Client: My target is the methanogenic corrinoid protein MtbC1 from Solirubrobacter: MSLDEHRTDFLDALLARDSARARGVVEAALENGTPVPDLYLSVLAPALREVGHRWAMGELNVAEEHYATAIAQSILDGLSRRLPRAERDGRLAVVTGTPGEQHALGARMVGDFLEADGWEVIQLGPGVPAEDLFALVEREQPDLVALSTATAGALDGVAEVLGGLARLSPRPFVVAGGQVWTASTRSTALELGADHVEQDPRQLVAYLYERIPPPG

My starting nanobody is: QLQLVESGGGLVQAGGSLRLSCTASGWSRIMGWFRQGPGKEREFVASINVIFGNTNYADSVKGRFTISRDNAKNTLYLQMNSLKSEDTAVYYCAAGVRVLLKEVLGVDDMDYWGKGTRVTVSS

Folding the sequences together gives this model.
């Protein structure tokens, strides 16, 4: 069964409020050798994007969206435990969604992949105000701040966060990611203060290995 | 430092199957199989990314060979089906410490090598 067929079955299960069926799709794919990152990127993330889209269009109410999201997050927790894990290597990342966004799936995936590669990760939930993020970054002194942004409606929050991070001393290395950035708009993130723009979490981990390699 | 130990090689009839195994003594970010036939240079066969699980295959083996990995046992596998005389080679397990997303790996991409296991495909 293809990843597209798994995605369709998974989405249908979420829309039918059938948590056992949704878990069954994921478990069957795992038993057939589907890699966990493929399930993240090609099954769960697209299904949740479609749920969010239907909610924005008025085709789902808040209760339906929250129920679907809760099922998917529970399944993500199980998947994250199945990722291979390098020993912690001393690198520290803060991974967050953008203020004003209600869901942080992109940030969650980035955090999980960084942890698999040996990073310690402080994974922030949605709704963290920019000033609280700055205070955390000043206290923890991370090697990386990864900011995930899904929608154009959050771009004012992006500017506030990137500008504020750029003014910290010491200044952290900042990556901007998420679906809001395209080839034609990535220069805007850099002008706002990001050090790098990357939408693909696997490409990000590869880039960071070269830019911020494990010590030793 | 990182030790790689292959097993599962042997003599098999054309059209038959073999499963190679490679046990690793430590962590790596990419693992793969290479092979060296008589009078030939070592060539890429297949790879798997340890974290991301994505796989890549040389064109000559696509559809016939399957690479997989058991995370708990730190063991790499190569399932070889529909074997041909051209598949006769010493097969080497290899591991790299860098995060690589290339579809075709070269010998220089790998940091550690096993001693190899011989596969002979009789006609």

Where does it sit?

Consultant: On a mostly helical surface that includes target Phe113, Ala116, Asp117 and the stretch from Pro201 to Glu210, along with loop residues such as Pro84 to Ala86. Numbering is sequential along each chain, without an antibody scheme. All structures and binding effects here are computed from modelled interfaces, not measured.

Client: Consider binder Arg98 to Val. The arginine lies against target Tyr209 and forms a salt bridge with Glu210. Does the substitution raise, lower, or preserve binding?

Consultant: It lowers predicted binding sharply. The mutant has no reliable placement on the target, probably because valine lacks both the charge and the reach to pair with Glu210.

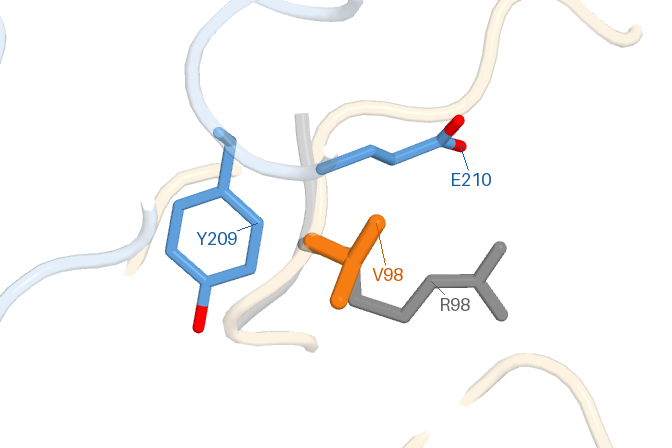
Arg98 to Val near target Tyr209 and Glu210, with the old side chain gray, the new one orange and target residues blue. Dashes in these pictures mark polar contacts in a single prediction; a bond that most other predictions lack is treated as absent in the text.

Client: Binder Arg29 forms a salt bridge with target Asp117, hydrogen-bonds to its backbone, touches Tyr209 and sits near the like-charged Arg91. What's the likely effect of Arg29 to Asn?

Consultant: Likely a large loss in binding, with no dependable pose. Asparagine removes the like charge near Arg91, but giving up the Asp117 pairing apparently costs much more.

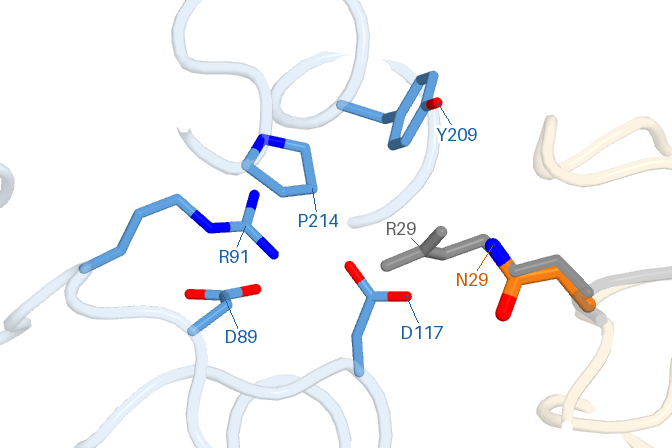
Arg29 to Asn, overlaid on the parent pose, with target Arg91, Asp117 and Tyr209.

Client: Binder Phe52 nestles among target Pro37, Phe113, Arg202 and Val205. Does Phe52 to Tyr do anything to binding at all?

Consultant: Yes, it is predicted to weaken it greatly. The mutant's position is uncertain, but I suspect this largely nonpolar patch has no room or partner for the added hydroxyl.

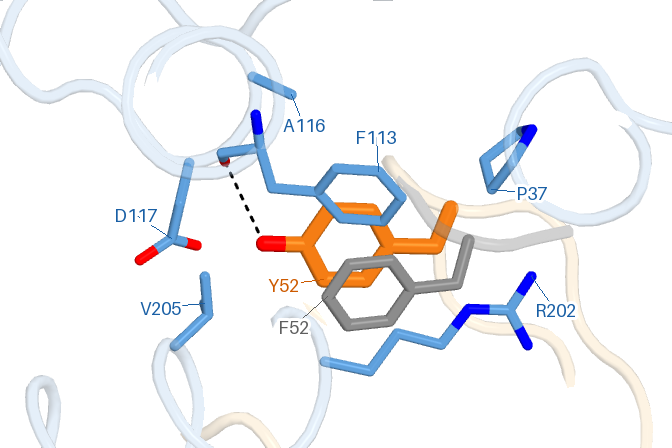
Phe52 to Tyr with target Pro37, Phe113, Arg202 and Val205.

Client: Take binder Arg29 to Phe, again replacing the partner of target Asp117 and Tyr209. Does that mutant outperform the parent sequence?

Consultant: No, it is predicted to underperform badly, and its contacts can't be assigned. A ring might lie against Tyr209, but it cannot supply a salt bridge.

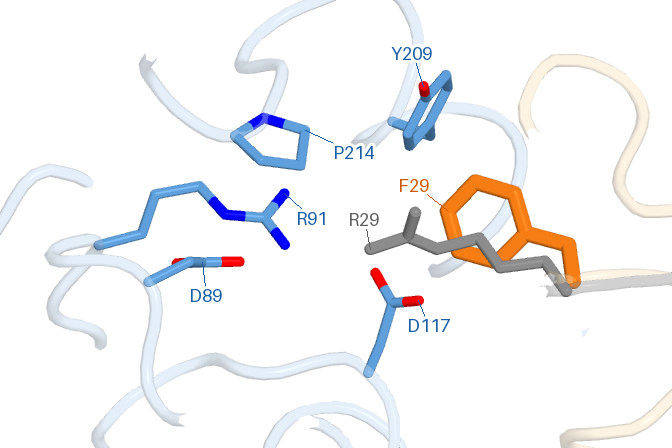
Arg29 to Phe, overlaid on the parent pose, with target Asp117 and Tyr209.

Client: Consider binder Leu101 to Ile, where the leucine touches target Gln203 and Ala206. Does binding rise, fall, or hold?

Consultant: It falls in the prediction. Isoleucine touches the same residues, so the contacts don't explain it. Branching closer to the backbone may fit less comfortably.

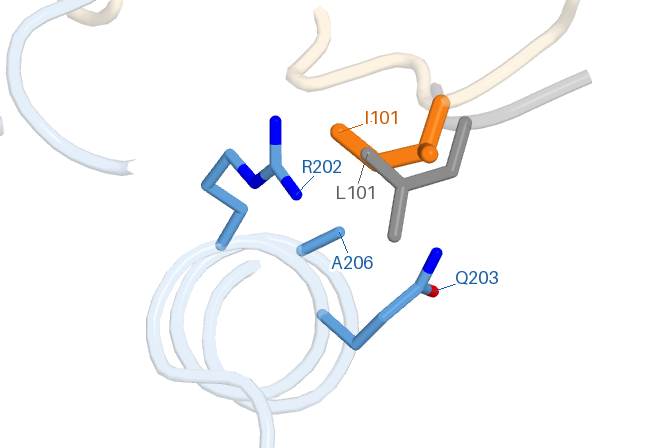
Leu101 to Ile with target Arg202, Gln203 and Ala206.

Client: What should I expect from binder Phe52 to Val, replacing the ring that meets target Pro37, Phe113, Arg202 and Val205?

Consultant: A large predicted loss, with no convincing bound arrangement. Valine is nonpolar but probably too small. Together with the tyrosine result, this suggests that both size and nonpolar character matter.

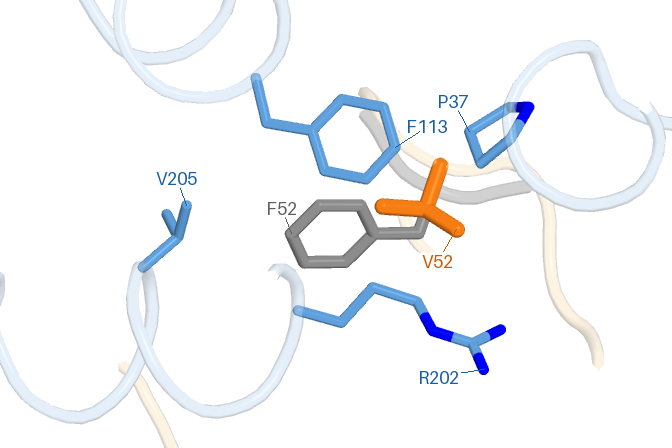
Phe52 to Val, overlaid on the parent pose, with target Pro37, Phe113 and Val205.

Client: Back at binder Leu101, beside target Gln203 and Ala206, does Leu101 to Thr change anything?

Consultant: Yes, it weakens predicted binding. Threonine only grazes Ala206, and binder Arg98 loses its salt bridge to target Glu210. Like isoleucine, threonine branches early, so leucine's shape may suit this spot better.

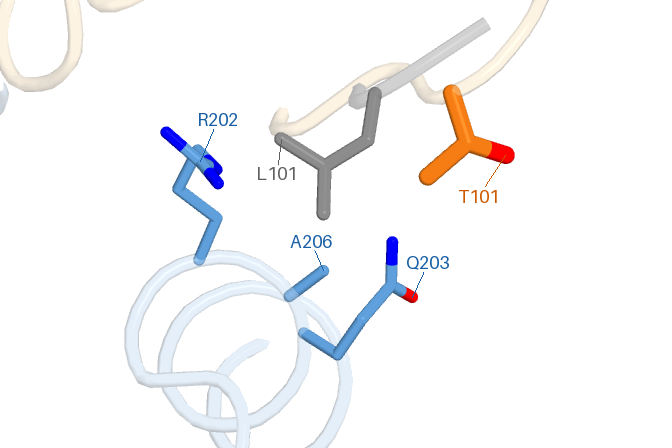
Leu101 to Thr with target Arg202, Gln203 and Ala206.

Client: Binder Gly53 just brushes target Pro35. Is it correct to say that the Gly53 to Ser mutant outperforms the parent sequence?

Consultant: Yes, it is predicted to bind better. Serine rests against Pro35, plausibly filling space that glycine leaves empty. Ser53 joins the parent sequence.

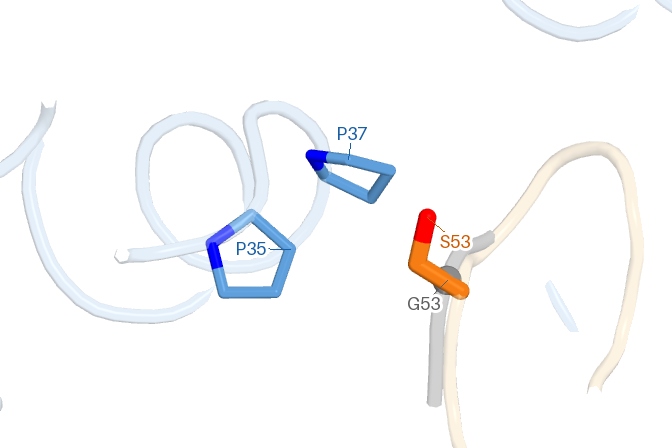
Gly53 to Ser with target Pro35 and Pro37.

Client: In this parent, binder Arg29 pairs with target Asp89 as well as Asp117, and still touches Tyr209. Does Arg29 to Gly raise, lower, or preserve binding?

Consultant: It lowers modelled binding severely, and no clear pose emerges. Removing the side chain forfeits those interactions and may also loosen the binder's loop.

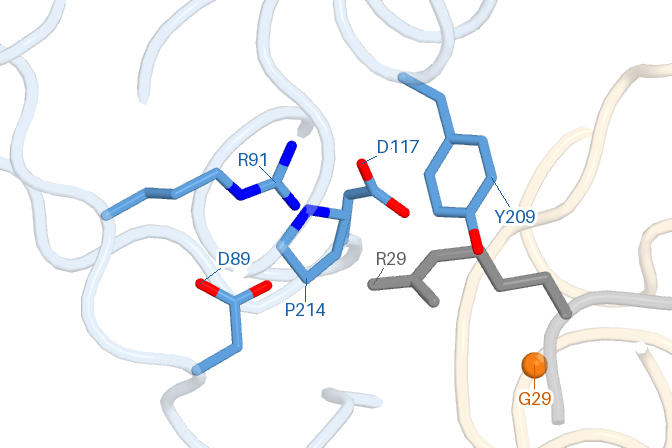
Arg29 to Gly with target Asp89, Asp117 and Tyr209.

Client: Binder Trp27 lies along target Pro84, Arg85 and Ala86. What's the likely effect of Trp27 to Phe?

Consultant: Likely no real change in predicted binding. Phenylalanine covers the same loop residues, so a smaller ring seems sufficient. The parent sequence keeps Trp27.

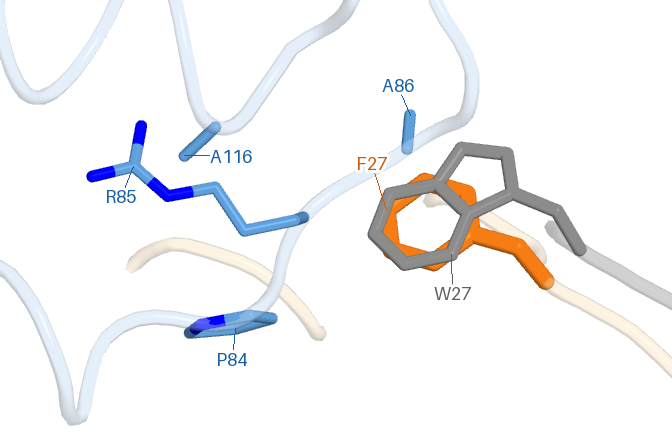
Trp27 to Phe with target Pro84, Arg85 and Ala86.

Client: Does binder Arg29 to Met do anything, given the arginine's contacts with target Asp89, Asp117 and Tyr209?

Consultant: Yes, computed binding is far weaker, and the mutant can't be placed with confidence. Methionine is long and flexible but uncharged, which suggests that reach alone is insufficient.

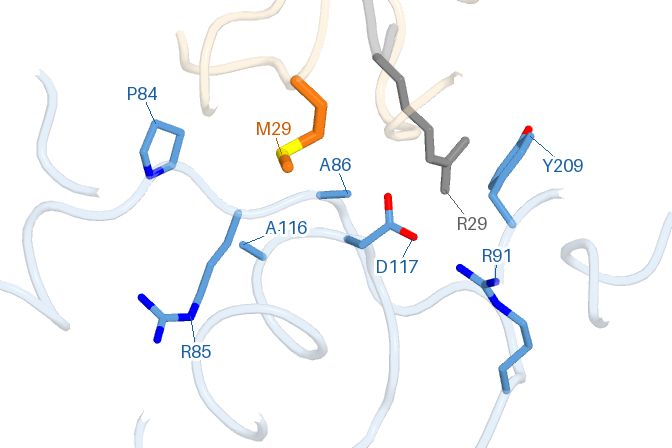
Arg29 to Met with target Arg91, Asp117 and Tyr209.

Client: And binder Arg29 to Tyr, facing those same target aspartates and Tyr209? Does that mutant beat the parent sequence?

Consultant: No, it is predicted to fall far short, again without a trustworthy pose. Tyrosine can donate a hydrogen bond, but that seems a poor replacement for arginine's charged group.

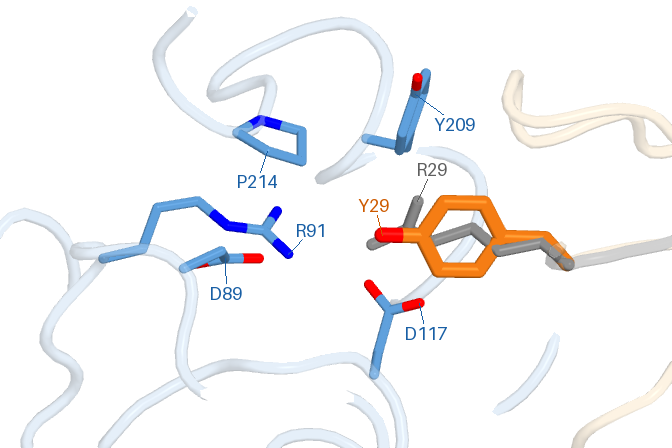
Arg29 to Tyr, overlaid on the parent pose, with target Asp89, Asp117 and Tyr209.

Client: Consider binder Asn49 to Leu. The asparagine makes no consistent contact with the target. Does binding rise, fall, or hold?

Consultant: It is predicted to rise, so Leu49 enters the parent sequence. Leucine makes no consistent target contact either. Meanwhile, binder Val97 loses a backbone hydrogen bond to target Tyr209, and binder Val99 loses contact with target Val205 and Tyr209. The contacts don't explain the gain, though an effect on the nanobody's own conformation is possible.

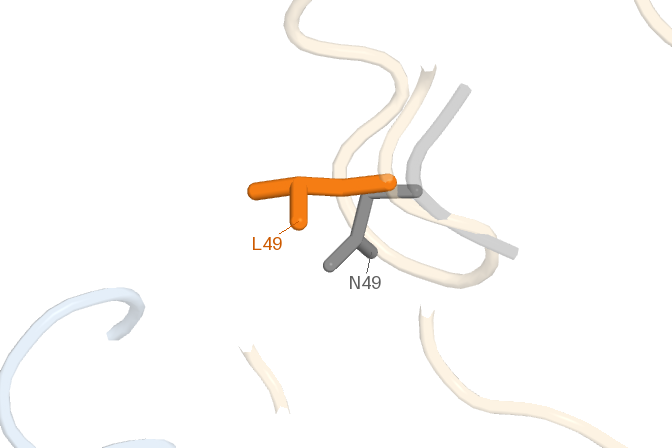
Asn49 to Leu, with no target residue close enough to be drawn.

Client: Binder Asn54 leans against target Arg202. What's the likely effect of Asn54 to Asp?

Consultant: A predicted gain in binding. Aspartate keeps that contact and adds a salt bridge to Arg202. The shape hardly changes, so charge is the likely reason. Asp54 is carried forward.

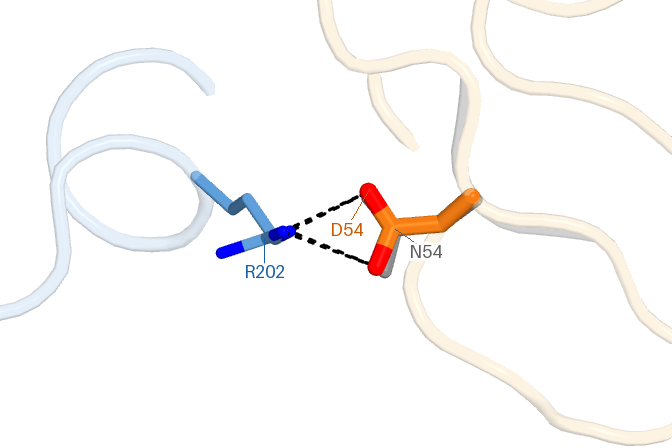
Asn54 to Asp with target Arg202.

Client: With binder Asp54 now paired to target Arg202, does Asp54 to Ile make any difference?

Consultant: Yes, it greatly weakens predicted binding. Isoleucine still touches Arg202, but the salt bridge is gone. Elsewhere, binder Arg29 gains a salt bridge to target Asp89, while binder Val50 and Phe52 pick up target Pro84 and Pro37, respectively. Binder Val97 loses target Tyr209, and binder Leu101 loses target Arg202. The added contacts apparently can't offset these losses and the missing charge, so Asp54 stays.

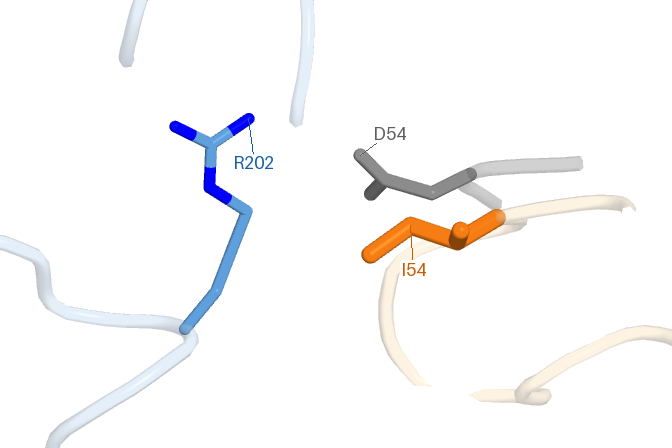
Asp54 to Ile with target Arg202.

Client: Which sequence comes out best overall?

Consultant: The one combining Gly53 to Ser, Asn49 to Leu and Asn54 to Asp. It is predicted to bind far better than the start, with a confidently modelled interface: QLQLVESGGGLVQAGGSLRLSCTASGWSRIMGWFRQGPGKEREFVASILVIFSDTNYADSVKGRFTISRDNAKNTLYLQMNSLKSEDTAVYYCAAGVRVLLKEVLGVDDMDYWGKGTRVTVSS

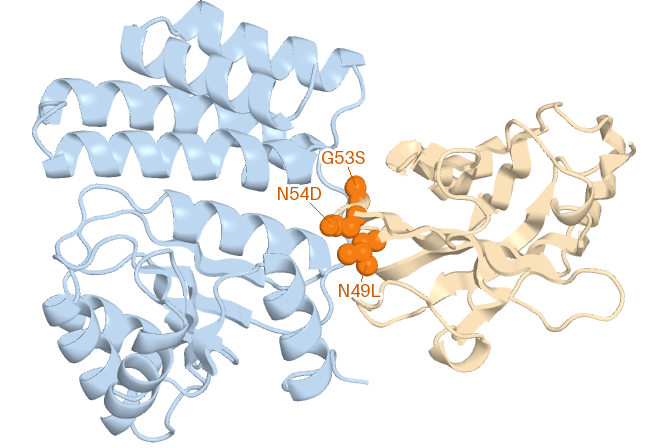
The final complex, with the target pale blue, the binder pale orange and side chains that differ from the start as orange spheres.

Client: So what does this target want from a binder?

Consultant: The predictions favor complementary charges: binder Arg29 against target Asp117, binder Arg98 against target Glu210, and binder Asp54 against target Arg202. Both binder arginines also lie against target Tyr209. The models likewise favor phenylalanine at binder position 52, which in the final design meets target Phe113, Pro201, Arg202 and Val205.

Around those anchors, they prefer serine over glycine at binder position 53, beside target Pro35, and leucine at binder positions 101 and 49, the latter for unclear reasons. Tryptophan and phenylalanine serve about equally at binder position 27.

In the binder, they argue against uncharged replacements for Arg29, Arg98 or Asp54, shrinking Phe52 or adding a hydroxyl to it, and early-branching side chains in place of Leu101.